The nanobody covers a patch of β-strands and adjoining loops on its target, a DUF3081 family protein from Bacteroidales. Leucine and isoleucine side chains lie exposed there among aspartates, glutamates, an arginine and a lysine.

Target sequence: MIRKFISYIKKQLNNQSYTYTLHENTKYVHSMYVDIDNDTNLGRVTLWDDNSCVMEILNIKTENYLLCERYEFTSFDELIEKFNNFYSILSTQ

Starting nanobody: QLQLVESGGGLVQAGGSMRLSCAASRNISGYYMGWHRQAPGKQRELVAKILGSNPKYADSVKGRFTISRDNTKNTVYLQMNSLKVEDTAVYYCAASEPFGPGEYWGQGTQVTVSS

Structure prediction before any mutation:
């Protein structure tokens, strides 16, 4: 799930500024997070190998969270639906 | 692993101005950056912080101090005007992560305001 999400992010954010960090041993990626920032909002998606994630958006001006949600999902399509909502909110003024 | 190095401190007369700089070893765009100070015998206190281009100040320095950042130089500044003897302290640059536990501190720079 995690490596599939990395591949999706690389494809979808190809022309966007983002960074990601993996927490792994020699055989497994246990978790990861992606930071996606713009002039208005800071965003982070954290994803674990147990198919749970946290999606966080902090508005820079107000210092309020626009999104701070934990999800559990059973399929990659569910994760992508949640990510698309995250990205839509991140992109809003 | 974010390293912070302060510079620009020293001796200044009351009513004077001074600019502190904090050079970071990495990109600071996603961090809370801030200045704290500690006077002799007192607890360290927040002076100013900035997230993106959104500054906030302690009441004791509002209107006299300005925090700013230059992301192209990975540097944060504190412009201090109308300095008072009570501004005498060691000034520390700090960085914190908005989504994590990371907290990073510089070594401090002494600011001494004489009457």

All structures and binding outcomes here are computational predictions, not measurements. Residues are numbered sequentially along each chain, not by an antibody scheme, and mutations are always in the nanobody.

At the start, Phe99 of CDR3 lies across the target's strands, and its neighbour Pro98 touches target Leu42. In CDR2, Leu51 meets target Leu42, Leu58 and Ile60, while Asn54 hydrogen-bonds to a target loop. Lys49, Lys56 and CDR1's Tyr32 converge on target Glu63. Each design is compared with the parent sequence, meaning the best one so far.

The first design is Ser53Ile, at a CDR2 serine that only grazes target Ile60. Binding is predicted to be impaired. No reliable pose emerges, and so faint an original contact does little to explain the loss.

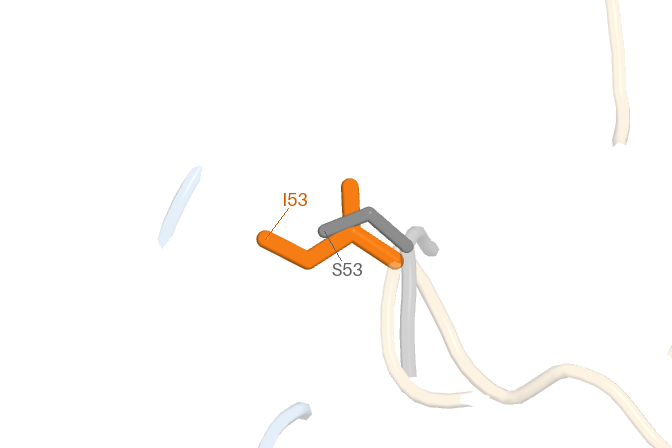
Ser53Ile laid onto the parent's pose, with the old side chain gray and the new one orange; target residues, blue in these close-ups, are too distant to appear. These views use one predicted model apiece and draw its polar contacts as dashes; the text follows the consensus of the predictions, so the two can differ.

Phe99Arg replaces the ring that rests on target Leu42, Gly43, Arg44, Glu56, Leu58 and Tyr65. It is expected to weaken the complex. The nanobody's placement becomes uncertain, plausibly because a broad nonpolar face gives way to a positive charge beside target Arg44.

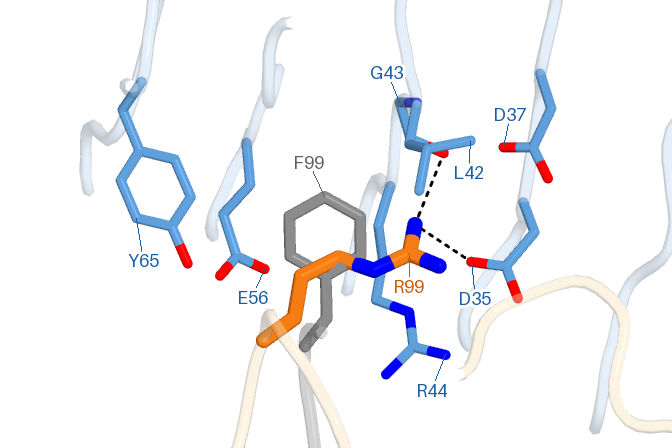
Phe99Arg among target residues including Leu42, Arg44, Glu56 and Tyr65.

Gly30Asp+Phe99His changes the same ring along with a CDR1 glycine that brushes target Asp37 and Leu42. In the calculations, the pair appears to compromise binding, and it yields no dependable structure. Asp30 could be repelled by target Asp37, or histidine could be too polar for the phenylalanine's seat.

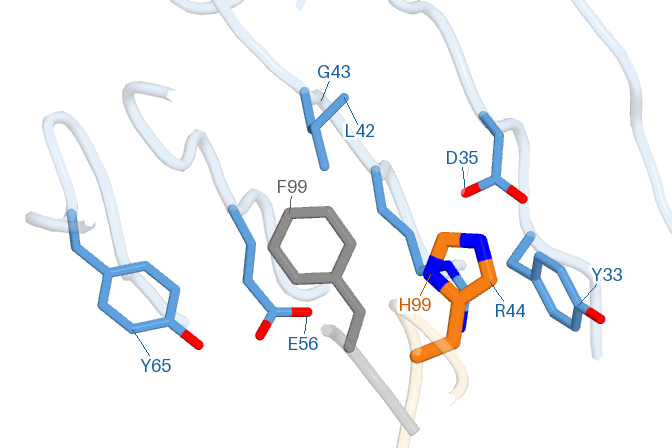
Phe99His laid onto the parent's pose, near target Leu42, Arg44, Glu56 and Tyr65.

Ser53Gly+Asn54Val alters the serine near target Ile60 and the asparagine that lies against target Ile60 and Lys61, hydrogen-bonding to their backbone. Predicted binding is preserved, and the parent sequence stays. Gly53 has no lasting contact, while Val54 leans on Ile60 without the hydrogen bonds, so nonpolar packing may roughly compensate for them.

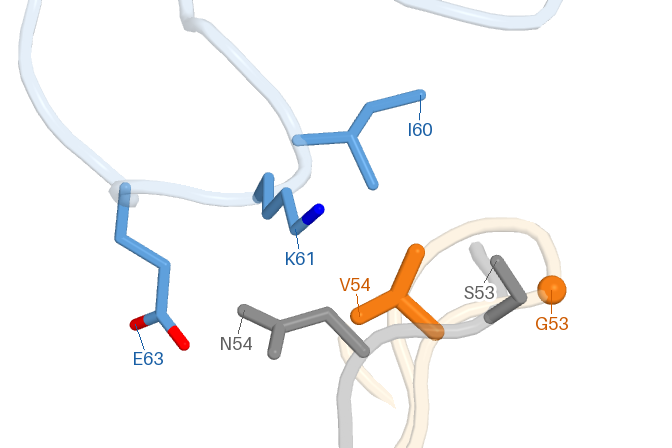
Ser53Gly+Asn54Val beside target Ile60, Lys61 and Glu63.

Pro98Tyr+Phe99Asp replaces the adjacent CDR3 residues that share target Leu42. We expect a weaker complex from this prediction, which offers no trustworthy geometry. An aspartate would give up the ring's packing and sit near target Glu56, though the bulky tyrosine may also contribute.

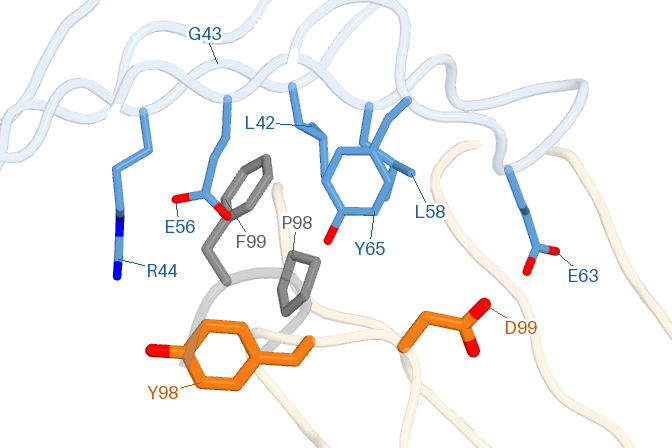
Pro98Tyr+Phe99Asp laid onto the parent's pose, with target Leu42, Arg44, Glu56 and Leu58.

Gly52Tyr adds a ring where CDR2 just skims target Ile60. As modelled, it appears to hurt binding. With no settled pose, the cause is open: the ring may fit poorly or disturb the loop.

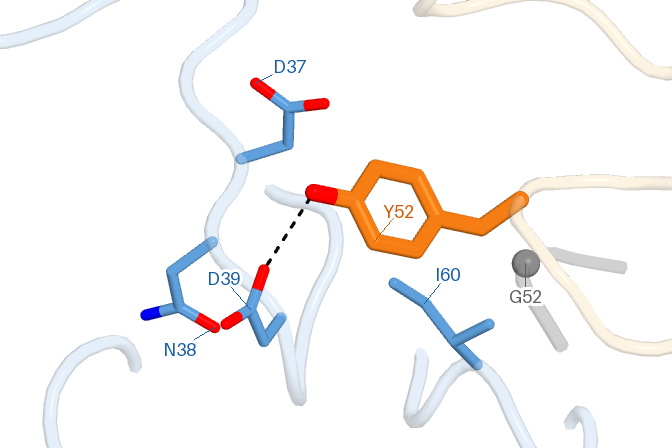
Gly52Tyr near target Asp37, Asn38, Asp39 and Ile60.

Pro98Val changes only the CDR3 proline that touches target Leu42. Predicted binding is greatly improved, and this design becomes the parent sequence. Val98 reaches target Leu58 as well as Leu42. Its branched side chain probably fits the leucines better, enough to outweigh the loss of Tyr32's hydrogen bond to target Glu63. Removing proline may also let the loop adjust.

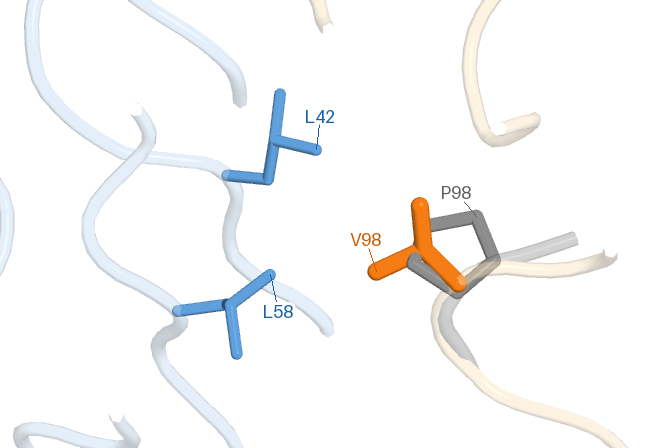
Pro98Val against target Leu42 and Leu58.

Tyr32Phe+Leu51Arg alters the tyrosine resting on target Glu63 and the leucine that now covers target Leu42 and Ile60. The pair is expected to weaken the complex severely, and no clear binding mode remains. A charge forced against nonpolar side chains is a likely cost, although the mutations are not separated here.

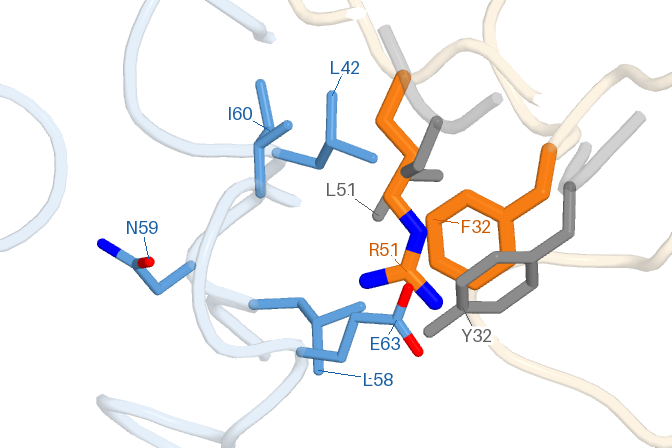
Tyr32Phe+Leu51Arg with target Leu42, Leu58, Ile60 and Glu63.

Leu51Tyr+Asn54Trp puts aromatics in place of that leucine and of the asparagine bonded to target Ile60's backbone. The computed result is a large loss of binding. The nanobody cannot be placed with confidence; either ring, or both together, might crowd the target loop.

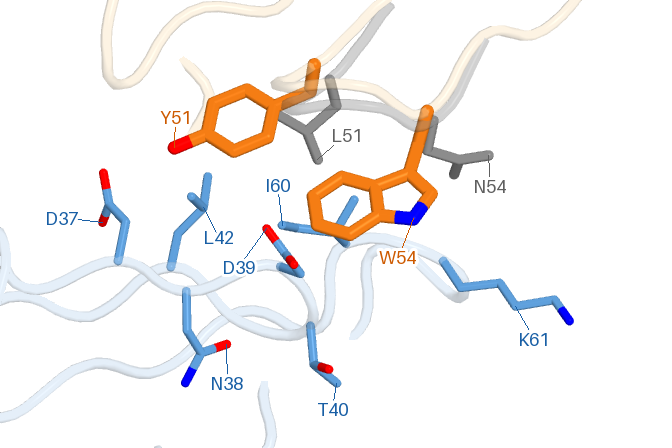
Leu51Tyr+Asn54Trp laid onto the parent's pose, near target Asp37, Leu42, Ile60 and Lys61.

Asn54Val+Val98Pro removes the same asparagine and restores proline where valine spans target Leu42 and Leu58. Binding is predicted to be badly impaired, with no credible pose. Given what valine achieves alone, its removal probably accounts for much of the drop.

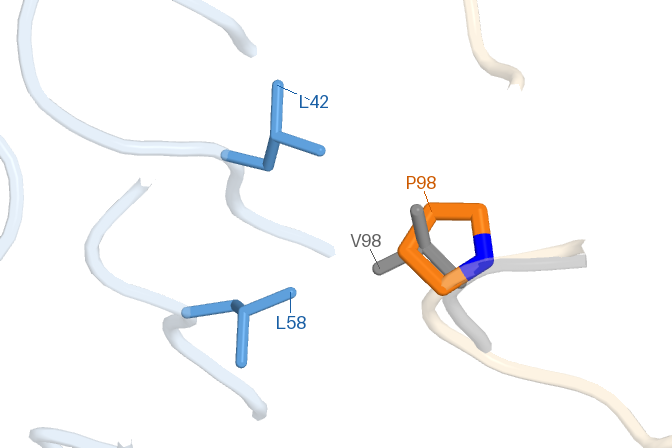
Val98Pro beside target Leu42 and Leu58.

Lys56Gln neutralizes a CDR2 lysine that forms a salt bridge with target Glu63. It is expected to leave the complex about as stable, and the parent sequence keeps lysine. Gln56 hydrogen-bonds to the same glutamate, suggesting that a polar partner suffices here, perhaps because Lys49 still supplies a charge.

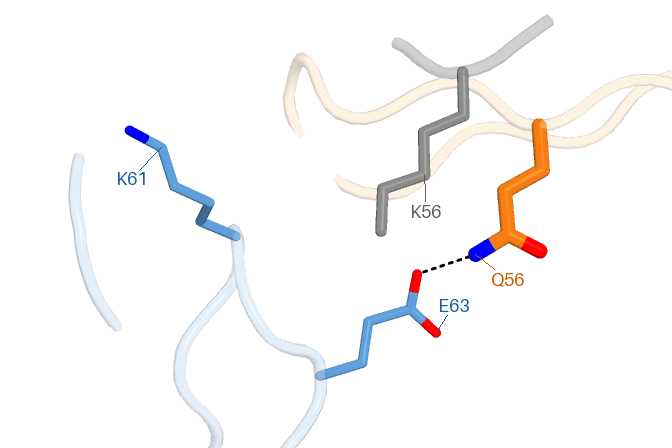
Lys56Gln with target Lys61 and Glu63.

Gly30Arg+Tyr32Phe changes CDR1, where the glycine now has no persistent contact and the tyrosine rests on target Glu63. In the calculations, the pair appears to boost binding, and both mutations enter the parent sequence. Arg30 lies along target Asp35, forms salt bridges with Asp35 and Asp37, and hydrogen-bonds to the target backbone at Gly43. Phe32 stays on Glu63, Asn54 gains contact with target Lys61, and Leu51 leaves target Leu42. The new charge pairing plausibly outweighs Arg30's closeness to target Arg44, but neither mutation is tested alone.

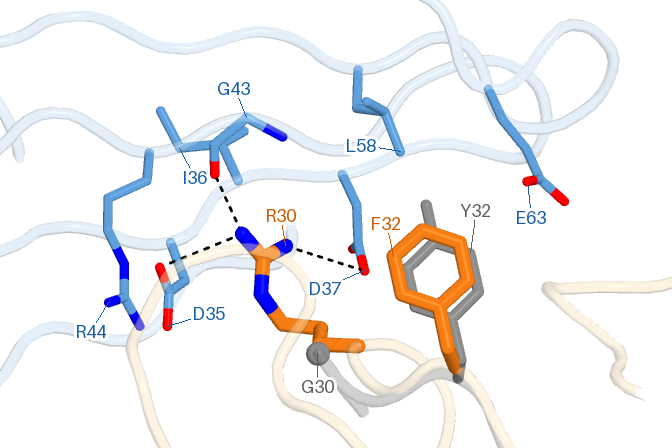
Gly30Arg+Tyr32Phe with target Asp35, Asp37, Gly43, Arg44 and Glu63.

Asn54Val+Lys56Tyr replaces the asparagine bonded to the backbone of target Ile60 and Lys61 and the lysine paired with target Glu63. Predicted binding is sharply impaired. Val54 hardly reaches the loop, while Tyr56 lies against Glu63 and hydrogen-bonds to Lys61's backbone. Phe32 gains target Leu58, and Phe99 loses a contact it has acquired with target Ile57. Each position tolerates a change in earlier designs, so the cost may come from the tyrosine or from giving up both sets of polar interactions together.

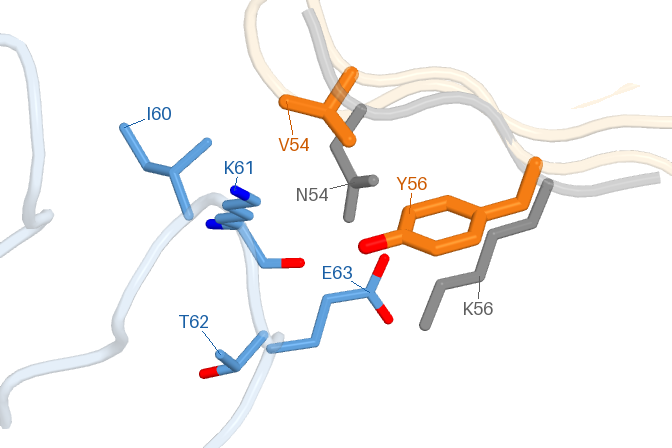
Asn54Val+Lys56Tyr along the target loop from Ile60 to Glu63.

Leu51Tyr, now alone, enlarges a residue that sits on target Ile60. It is expected to weaken the complex considerably. Tyr51 touches target Leu42 and Ile60, and Phe32 and Lys56 pick up contacts, but Arg30 and Asn54 lose their hydrogen bonds to the target backbone. The ring seems to make room for itself by shifting the surrounding interface.

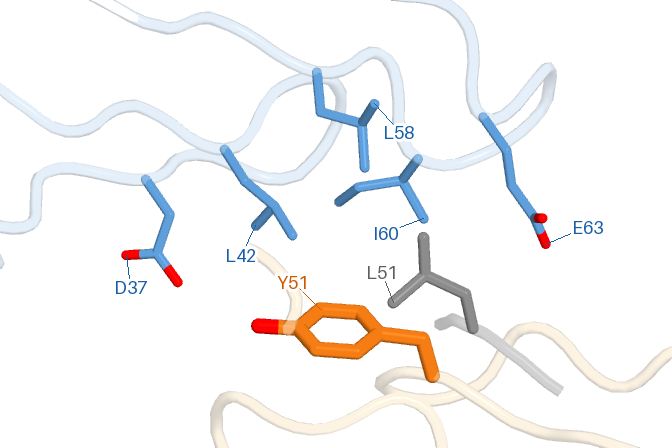
Leu51Tyr among target residues including Leu42, Leu58 and Ile60.

Arg30Gly+Val98Pro reverts the arginine paired with target Asp35 and Asp37 and the valine on the target leucines. As modelled, binding appears to suffer greatly, and no convincing pose remains. That fits the simultaneous loss of charge pairing and nonpolar packing.

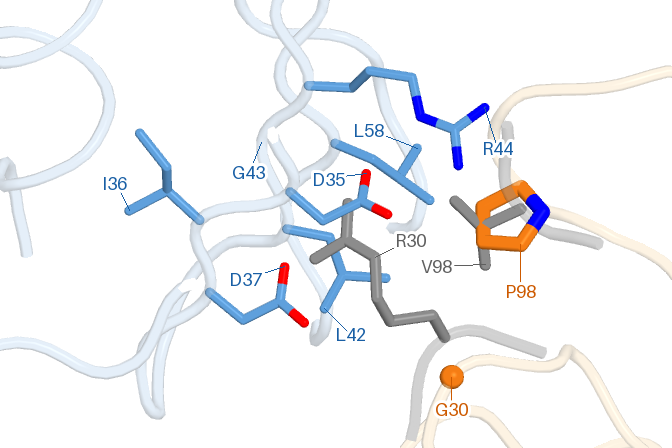
Arg30Gly+Val98Pro with target Asp35, Asp37, Leu42 and Leu58.

Phe32Pro+Phe99Asn removes the ring on target Glu63 and the ring spread over the target strands. Binding is predicted to be heavily impaired, with the nanobody's position unresolved. Asparagine probably cannot replace the packing of Phe99, and proline could distort CDR1.

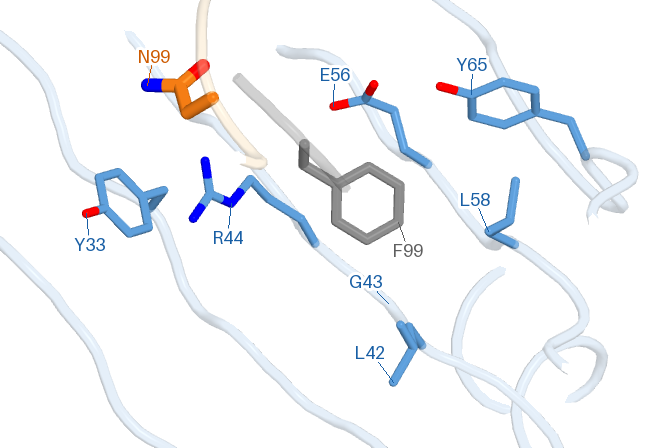
Phe99Asn laid onto the parent's pose, near target Leu42, Arg44, Glu56, Leu58 and Tyr65.

Gly52Arg+Asn54Trp changes the glycine at the edge of target Ile60 and the asparagine bonded to that loop's backbone. The pair is expected to strengthen the complex, and it joins the parent sequence. Arg52 forms a salt bridge with target Asp37 and lies on Ile60, while Trp54 covers target Ile60 and Lys61. Leu51 regains target Leu42, and Lys56 settles against target Glu63. Added charge pairing and packing probably repay the lost hydrogen bonds, though the credit cannot be divided. Bulk alone now seems unlikely to explain the Gly52Tyr result.

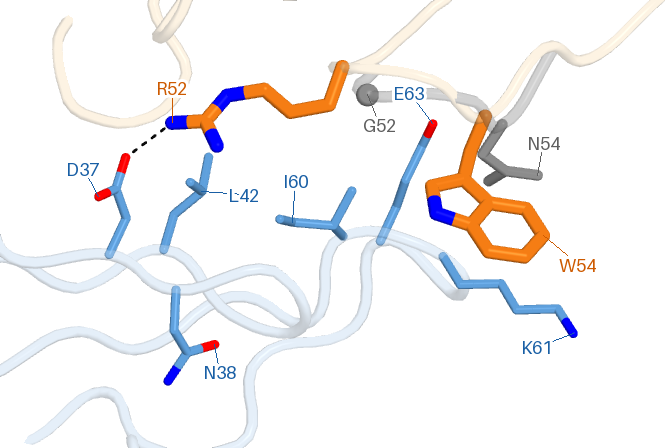
Gly52Arg+Asn54Trp with target Asp37, Ile60 and Lys61.

Arg30His+Lys49Arg changes the arginine bridging target Asp35 and Asp37 and the lysine paired with target Glu63. In the calculations, it appears to compromise binding. His30 touches both aspartates and hydrogen-bonds to Asp37 but forms no salt bridge, whereas Arg49 keeps the one to Glu63. Packing is also lost between Lys56 and Glu63 and between Phe99 and target Ile57. The largely neutral histidine is a plausible cause, although Arg49 may share in it.

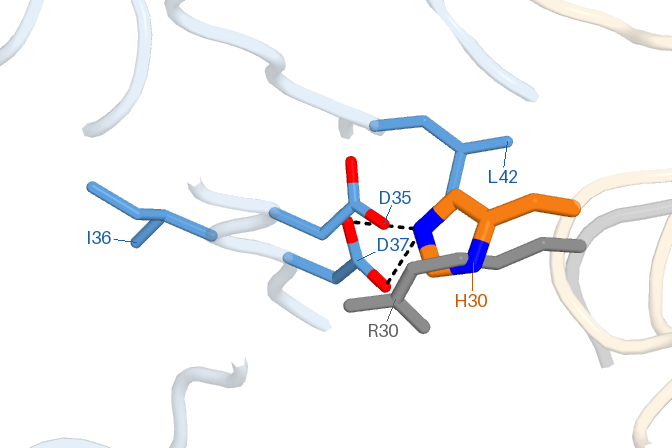
Arg30His beside target Asp35, Ile36, Asp37 and Leu42.

The best design overall carries Gly30Arg+Tyr32Phe+Gly52Arg+Asn54Trp+Pro98Val and is predicted to bind far better than the start.

Its sequence: QLQLVESGGGLVQAGGSMRLSCAASRNISRYFMGWHRQAPGKQRELVAKILRSWPKYADSVKGRFTISRDNTKNTVYLQMNSLKVEDTAVYYCAASEVFGPGEYWGQGTQVTVSS

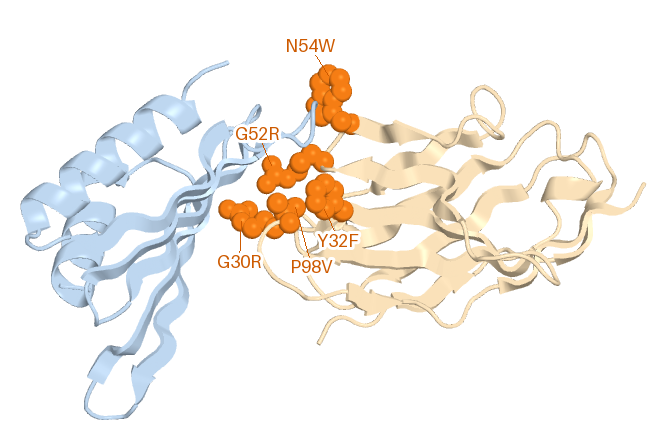
The whole final complex, with the target pale blue, the nanobody pale orange and side chains that differ from the start as orange spheres.

For this target, the predictions favor a nonpolar centre flanked by positive charge. The nanobody's Leu51, Val98 and Phe99 cover target Leu42, Leu58 and Ile60, with valine in place of proline at 98 the clearest single gain. Around them, arginines at 30 and 52 engage the target's Asp35 and Asp37 patch, Trp54 covers the target loop, and Phe32 rests on target Glu63, though these mutations are supported only as pairs. Lys49 and Lys56 pair with that glutamate, and glutamine serves about as well at 56.

The predictions disfavor tyrosine at nanobody position 51 or 52, isoleucine at 53 and a return to proline at 98. Designs with arginine at 51, tyrosine at 56, or aspartate or histidine at 30 also fall behind, though each carries another mutation. Every design that trades Phe99 for a polar or charged side chain fares worse, so the predictions favor keeping that ring.